Side-chain swaps in a minibinder against Altered inheritance of mitochondria protein 24

A strand phenylalanine sat amid a largely hydrophobic site on the target, Altered inheritance of mitochondria protein 24, mitochondrial, where strands and loops met a leucine-rich helical stretch. A 92-residue minibinder covered this site with its N-terminal loop and first three helices. All structures and binding changes described here were computed, and none was checked by measurement.

Target sequence, possibly a single domain: MYLITTSIEINAPPATVREKFLDFPAISKYSSNGFIRSISPVDPTKPSIELQPGDKLNVCAGYGKMKFSPVVSSNTPSMFSWIGSIPGIFTGEHMFRFEEIPTSGQEQSRTRLVHEERFTGLLSFLMGGGFLASYVGLGEDSRKGFDGFNHDLKSWVEEERTE

Starting binder: DDDYAQILIYVLYNGVKDNDEFADEVLKIIAAKVKAVDKNKTPYRYLKAFLLLVHEVKNGKKFDSFDDASDFFYYELDDDDDSLLYEVIKNL

Computed backbone of the complex, before any changes:
Amino acid sequence: MYLITTSIEINAPPATVREKFLDFPAISKYSSNGFIRSISPVDPTKPSIELQPGDKLNVCAGYGKMKFSPVVSSNTPSMFSWIGSIPGIFTGEHMFRFEEIPTSGQEQSRTRLVHEERFTGLLSFLMGGGFLASYVGLGEDSRKGFDGFNHDLKSWVEEERTE
Amino acid sequence: DDDYAQILIYVLYNGVKDNDEFADEVLKIIAAKVKAVDKNKTPYRYLKAFLLLVHEVKNGKKFDSFDDASDFFYYELDDDDDSLLYEVIKNL
């Protein structure tokens, strides 16, 4: 099992961050050159807020080089996630958690965005931080890609607040 | 999902083409896994296709692009003829 985990603090409440993230068409505006290029429901009639576990997505990632169709595994106020697999070989669960950072007084709450992927299966060692993984660098490139997306979303959310 | 194979095809294609040591280790590991799984189950045909991809990238089949490597993978994924697989394994 291998876990890529990143986080960033965003100066907005979790519901606001989640709402901006779920506006998937905006990704091409705020993260046009980033690791995640697009997310869209396979069913174009379903709003992203209404996505349920088992609903299919089209995802373009790897700076535009990888296209795949995972299924939603969670869509709650605190988490949006998807999962895909080659059964027995390779499973990836991609997770966005919108964690509240408590504030005092009248300050608006802030968000710790936790952006992770967990890999399991016979070939998941290719994503690990061991000796073999260092030759490929995909795990490290993915972590840098996650960080970049997190910063892009942060900037997008915080820019709108400063009109 | 066949689409999730794209992640591993990318990893293997880019890791193998410039690194013989990585290629040799990956070939040994995947070959051991192919031998250990039931050939009538889904993991077998995926492991076969990944093994053949690594072998072809390492041994001089020059894919002009990631898309060409991906096309090769899916061709081998659907190919029921294991003769090339057995030849590759025999020479490891």

Round 1. Swapping binder Asp1 to Met, Val11 to Pro and Ser70 to Val was predicted to be neutral. Val11 had packed against target Leu126, Val136 and Leu138, and proline kept only Leu138. New contacts, including binder Leu8 against target Ile86 and Leu126, may have compensated. The starting design remained the running best.

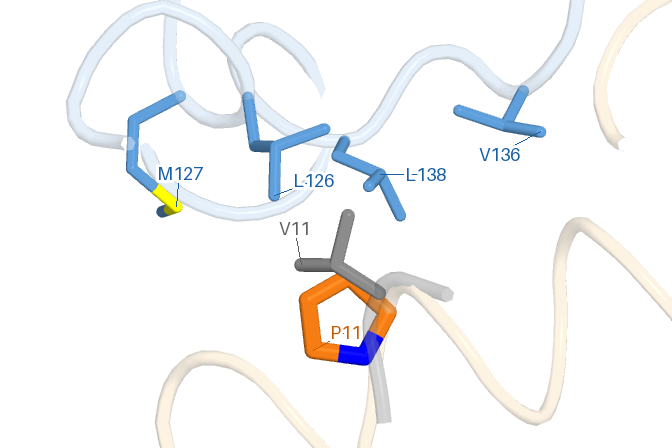
Binder Val11 to Pro near target Leu126, Val136 and Leu138, with the old side chain gray, the new one orange and target residues blue. Throughout, dashed lines are the polar contacts of just the one model drawn; the text follows the consensus of the predictions, so the two can differ.

Round 2. Changing Gln6 to Tyr and Phe22 to Tyr left computed binding about level, and neither swap was kept. Binder Phe22 had rested on target Leu126, Leu132, Tyr135 and Val136, whereas the more polar tyrosine lay against Phe131 and Leu132. Binder position 6 only grazed the target in either form.

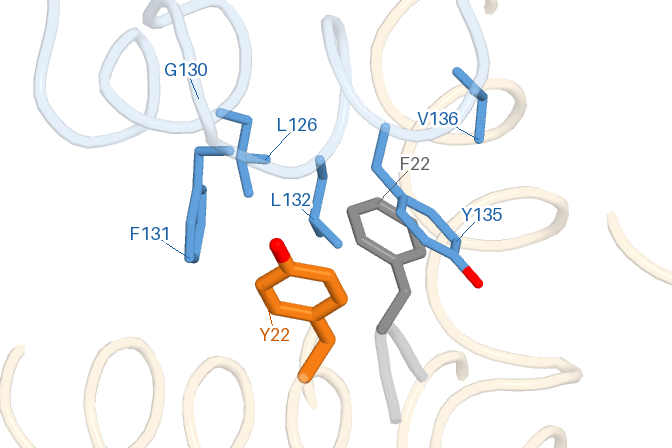
Binder Phe22 to Tyr beside target Leu126, Phe131, Leu132 and Tyr135.

Round 3. With Asp3 to Gln, Tyr46 to Ile and Phe66 to Trp, the binder was predicted to bind more weakly. Gln3 added a hydrogen bond to target Ser69, and Ile46 still met target Ile86 and Ile89. However, binder Ile7 lost target Phe90, and that hydrophobic contact may have been worth more than the extra bond.

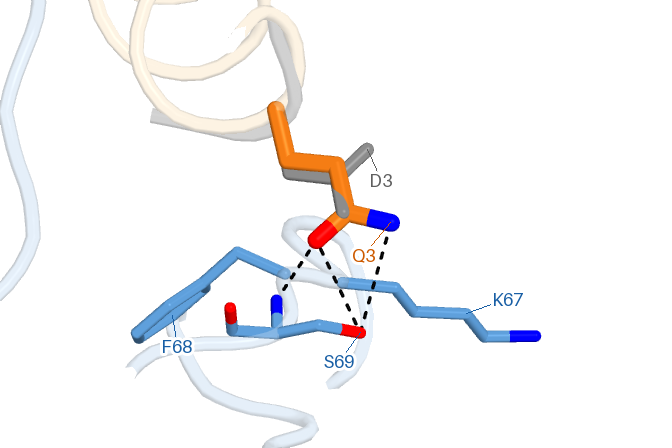
Binder Asp3 to Gln beside target Lys67, Phe68 and Ser69.

Round 4. Ile7 to Thr with Val37 to Lys was predicted to be deleterious. The variant could not be placed reliably, so its contacts were unknown. Binder Ile7 had packed against target Met66 and Phe90, while Val37 was peripheral, suggesting that the smaller, polar threonine suited this oily surface poorly.

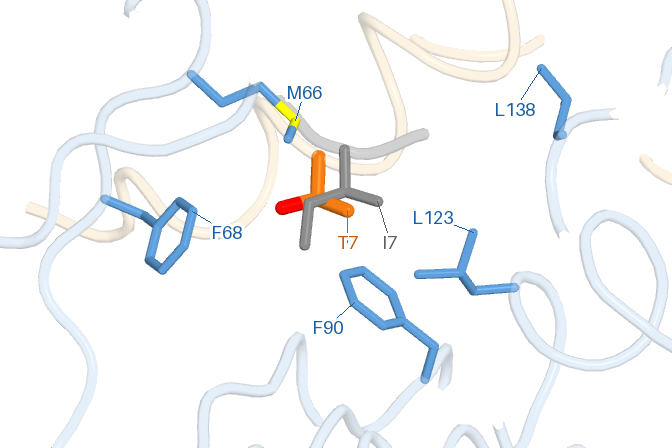
Binder Ile7 to Thr near target Met66, Phe68 and Phe90.

Round 5. On swapping Leu8 to Lys and Pro43 to Ile, computed binding went down sharply. No dependable model of the complex emerged. Binder Leu8 had lain against target Phe90 and Leu123, where burying a charge would probably be costly, although the swap beside target Ile89 could also have contributed.

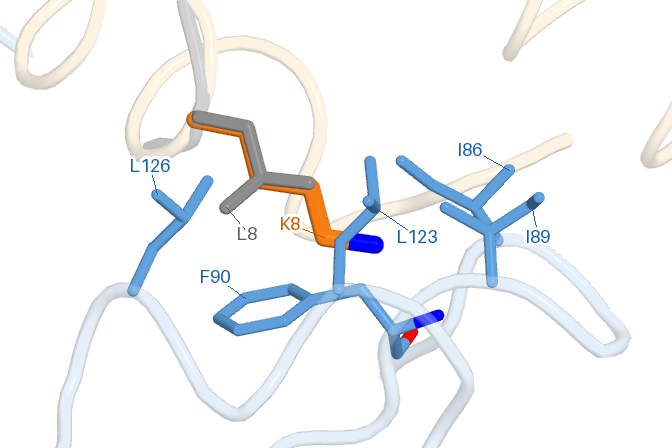
Binder Leu8 to Lys, laid onto the earlier design's pose, near target Phe90 and Leu123.

Round 6. The combination of Asp1 to Ile, Tyr10 to His and Glu21 to Leu was predicted to bind about as well as the running best and was set aside. His10 preserved a ring against target Met66. Leu21 replaced a hydrogen bond to target Tyr135 with packing, plausibly an even trade.

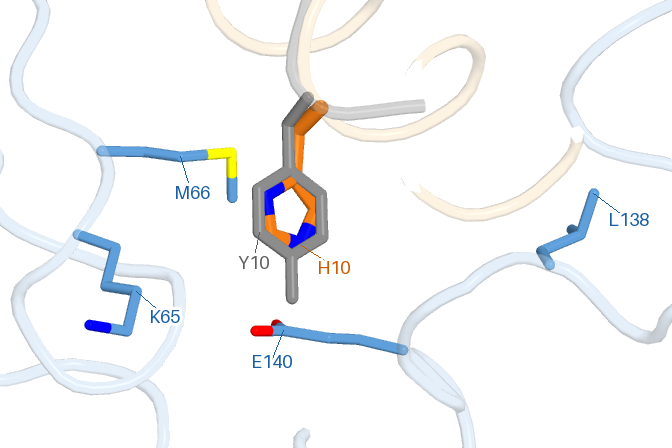
Binder Tyr10 to His near target Lys65 and Met66.

Round 7. Asn19 to Val and Phe22 to Glu together were predicted to be neutral and were not retained. Val19 stayed against target Tyr135, which was also the only partner left to Glu22. Binder Val11 picked up target Leu132 and Ala133, perhaps covering for the missing aromatic ring.

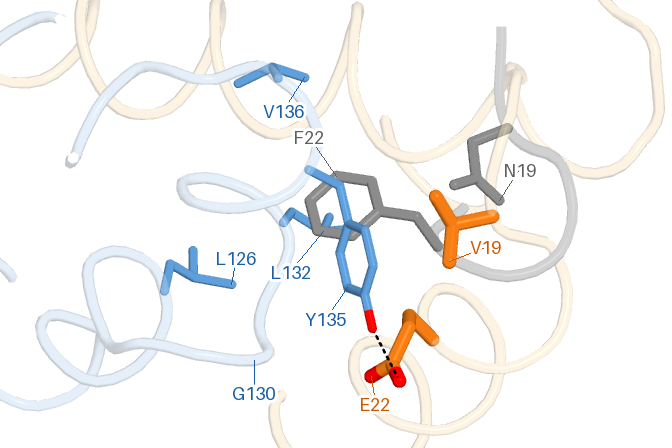
Binder Phe22 to Glu and Asn19 to Val near target Leu132, Tyr135 and Val136.

Round 8. A variant carrying Pro43 to Leu and Tyr46 to Ala was predicted to bind worse. Leu43 reached target Gly88 as well as Ile89, but alanine gave up the tyrosine's packing against target Ile86 and Ile89. Binder Leu47 and Phe50 also lost target Leu123, so thinner hydrophobic cover was a likely cause.

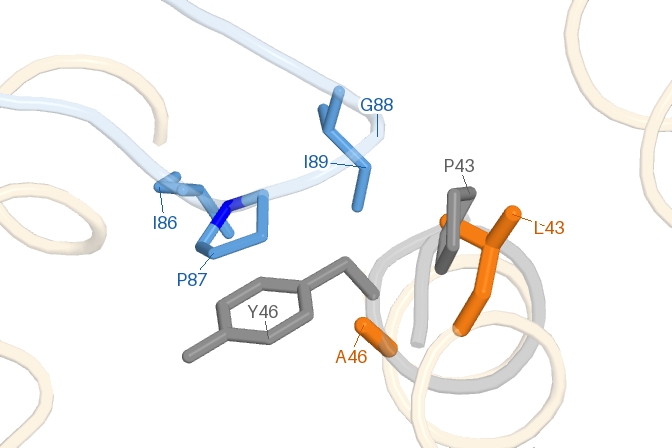
Binder Pro43 to Leu and Tyr46 to Ala beside target Ile86, Gly88 and Ile89.

Round 9. A variant carrying Tyr4 to Asn and Pro43 to Lys was predicted to bind more tightly. Tyr4 had spread over target residues including Phe68, Pro70 and Phe90; the compact asparagine instead hydrogen-bonded to the backbone of target Ser69 and Ser85. An amide can both donate and accept such bonds, which may suit exposed backbone. Lys43 added target Gly88 to the existing Ile89 contact. Neither swap was tested alone, and both entered the running best.

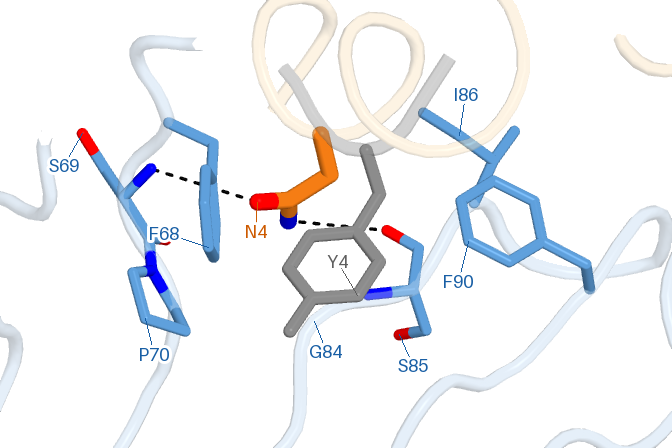
Binder Tyr4 to Asn among target Phe68, Ser69, Gly84 and Ser85.

Round 10. With Val11 to Pro, Glu21 to Lys and Glu87 to Lys, computed binding went up greatly, and all three were carried forward. Binder position 11 moved from target Leu123 and Leu138 to Leu126, which binder Leu8 now also reached. Binder Asp1 gained a backbone hydrogen bond with target Ser69, and binder Tyr10 bonded to the backbone of target Gly62. The lysines made little or no contact, though they reduced the binder's negative charge. The same proline had been part of a neutral set in round 1, so any benefit from it probably depended on other swaps.

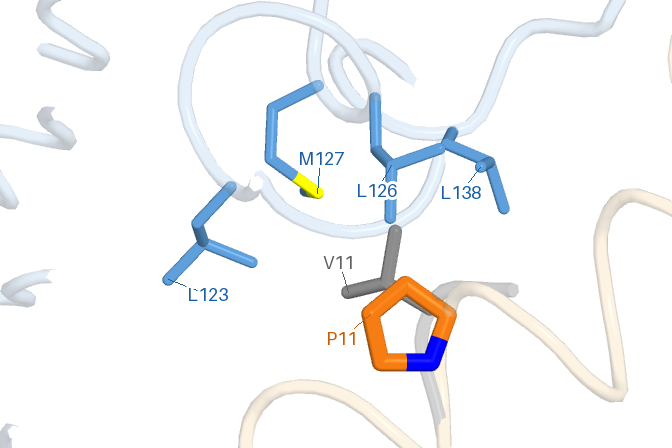
Binder Val11 to Pro near target Leu123, Leu126 and Leu138.

Round 11. Ile7 to Ala with Pro11 to Glu was predicted to be strongly deleterious. Ala7 kept target Phe90 but lost Phe68, Gly84 and Leu123. Glu11 left target Leu126 for Phe119 and Leu123, and hydrogen-bonded to Gly139 and Ser142. Those bonds apparently could not repay the lost packing and the cost of bringing a charge near hydrophobic residues.

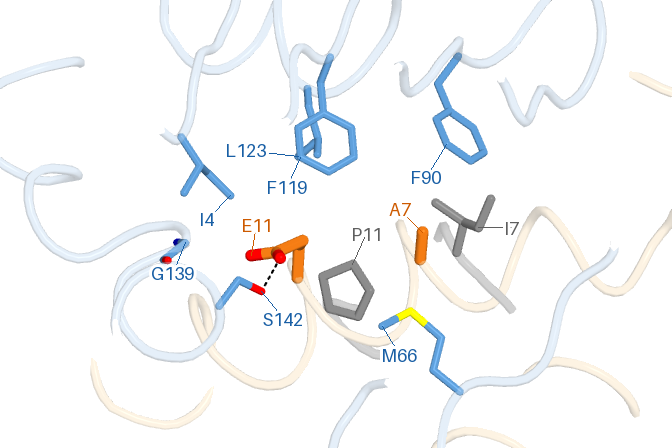
Binder Pro11 to Glu and Ile7 to Ala near target Phe90, Leu123, Gly139 and Ser142.

Round 12. After Asp2 to Ser, Asp3 to Glu and Phe22 to Tyr, computed binding went down. Ser2 gave up a salt bridge with target Lys56, while Glu3 bonded to target Ser69 and Tyr22 to the backbone of target Leu126. Since Tyr22 had been tolerated in round 2, the altered N-terminal loop was the likelier cause.

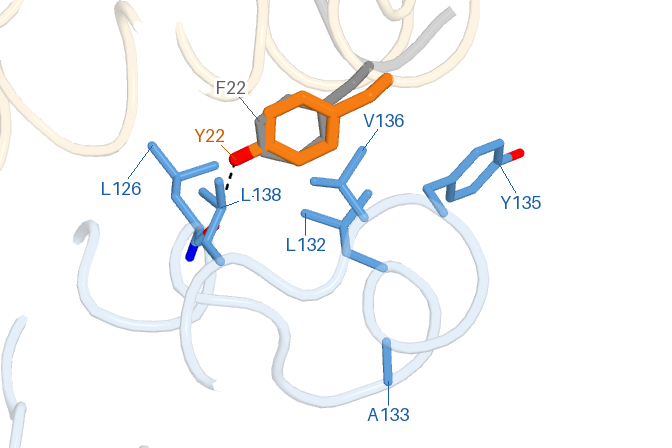
Binder Phe22 to Tyr among target Leu126, Leu132, Tyr135 and Val136.

Round 13. Swapping Asp2 to Asn and Glu25 to Tyr gave a design predicted to bind more weakly. Tyr25 met target Leu132 just as the glutamate had. Uncharged Asn2 left target Lys56 for Lys67, Phe68 and Ser69, again suggesting that the salt bridge mattered.

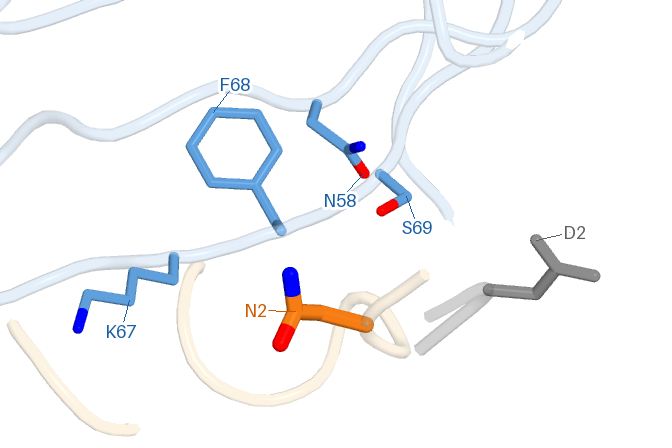
Binder Asp2 to Asn near target Lys67, Phe68 and Ser69, with the old binder laid onto the new pose.

Round 14. The set of Tyr10 to Ile, Ile29 to Phe and Phe66 to Ala was predicted to be deleterious. Ile10 retained target Met66 but had no hydroxyl for the bond to Gly62, and both it and binder Ala66 fell away from target Lys65. Phe29 added target Leu122, seemingly too little to offset the loss of two rings.

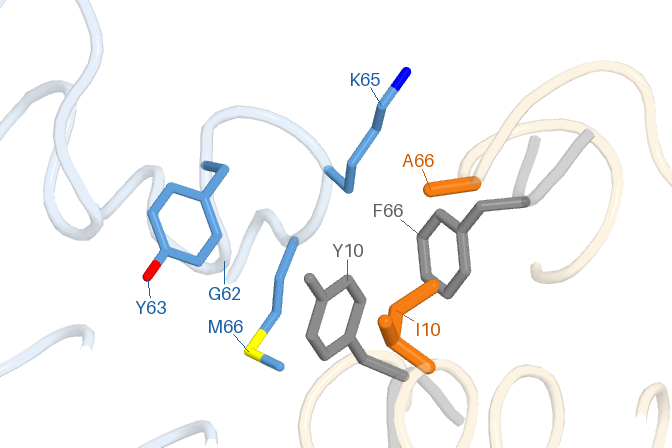
Binder Tyr10 to Ile and Phe66 to Ala beside target Gly62, Lys65 and Met66.

Round 15. With Gln6 to Ile and Leu47 to Ser, the binder was predicted to bind far worse. Ile6 exchanged a hydrogen bond to the backbone of target Lys67 for packing against Met66 and Phe68. Small, polar Ser47 scarcely reached target Ile89, which the leucine had covered. Either loss could have driven the drop.

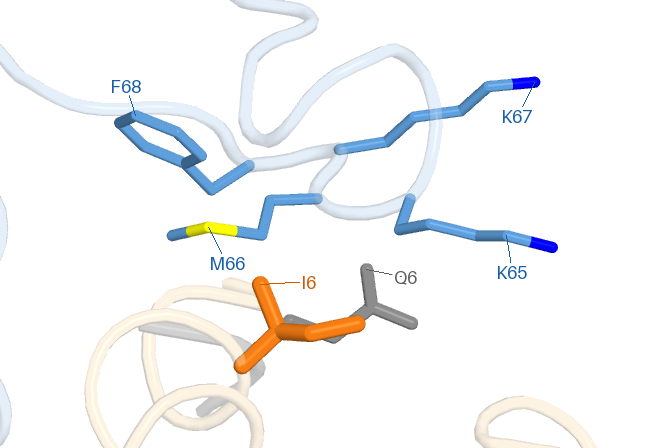
Binder Gln6 to Ile beside target Met66, Lys67 and Phe68.

Round 16. Leu8 to Arg, Lys21 to Leu and Phe22 to Tyr sent computed binding steeply down. The variant's position on the target was uncertain. Binder Leu8 had nestled among target Phe90, Leu122, Leu123 and Leu126, and as in round 5, a charge in this hydrophobic cluster was the most plausible problem.

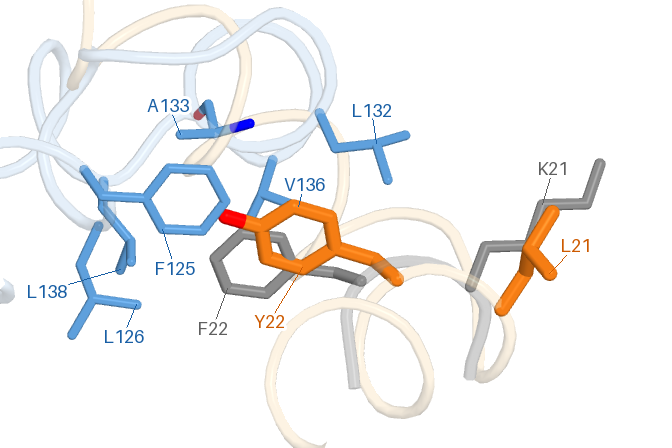
Binder Phe22 to Tyr and Lys21 to Leu, laid onto the earlier design's pose, near target Leu126, Leu132 and Val136.

Round 17. Pairing Asn4 to Ile with Pro11 to Glu was predicted to be highly deleterious. No trustworthy arrangement was obtained, leaving only the old contacts as a guide. Isoleucine's side chain could not have bonded to target Ser69 and Ser85, and glutamate probably made a poor partner for target Leu126.

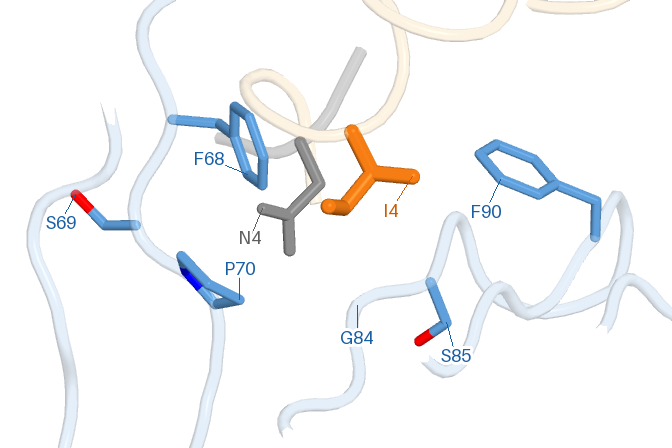
Binder Asn4 to Ile near target Ser69, Gly84 and Ser85.

Round 18. The design with Ile7 to Leu, Lys43 to Leu and Phe66 to Gln was predicted to bind much more weakly. Leu7 lost target Leu123, Leu43 kept the lysine's partners, and Gln66 only brushed target Lys65. Binder Leu8 also lost target Leu122 and Leu126. Different branching at position 7 may have shifted the helix, but the contacts did not fully explain so large a fall.

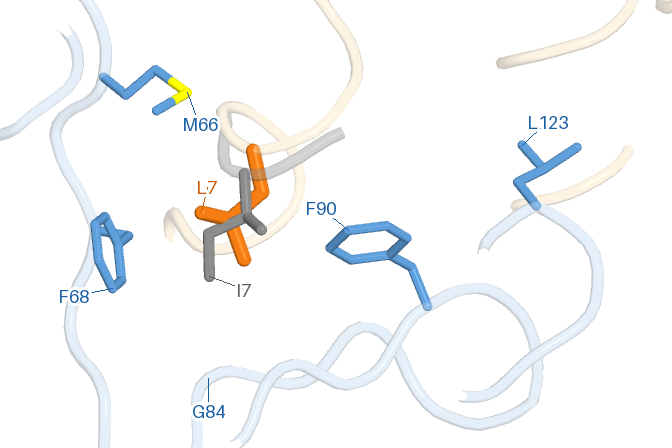
Binder Ile7 to Leu among target Phe68, Gly84, Phe90 and Leu123.

The best design overall came from round 10 and was predicted to bind far better than the start, with a confidently modelled interface. It carried Tyr4 to Asn, Val11 to Pro, Glu21 to Lys, Pro43 to Lys and Glu87 to Lys.

Final binder: DDDNAQILIYPLYNGVKDNDKFADEVLKIIAAKVKAVDKNKTKYRYLKAFLLLVHEVKNGKKFDSFDDASDFFYYELDDDDDSLLYKVIKNL

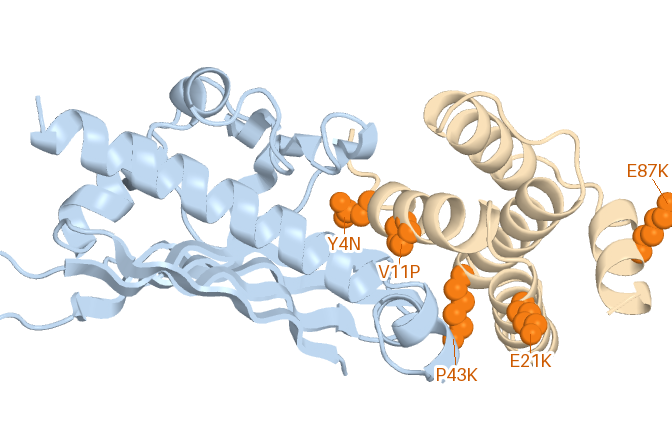
The final complex, with the target pale blue, the binder pale orange and side chains that differ from the start as orange spheres.

Because swaps always came in groups, the preferences at single positions remained inferences. The predictions favored a nonpolar center on the binder's first helix: Ile7 and Leu8 against target Phe90 and Leu123, with Pro11 on target Leu126. They also favored sizeable hydrophobic side chains, binder Tyr46 and Leu47, over the patch formed by target Ile86 and Ile89.

Around that center, the predictions favored polar groups that reached the target's backbone: binder Asn4 to target Ser69 and Ser85, Gln6 to target Lys67, and Tyr10 to target Gly62. They also favored an acidic binder Asp2 opposite target Lys56. Lysines at binder positions 21, 43 and 87 accompanied the gains without proven individual roles, and position 22 tolerated change in the starting design despite its broad packing.

The changes the predictions argued against were charges at binder positions 8 and 11, smaller or differently branched side chains at 7, much smaller ones at 46 and 47, and loss of the acid at 2. Extra hydrogen bonds did not rescue computed binding when central packing was given up.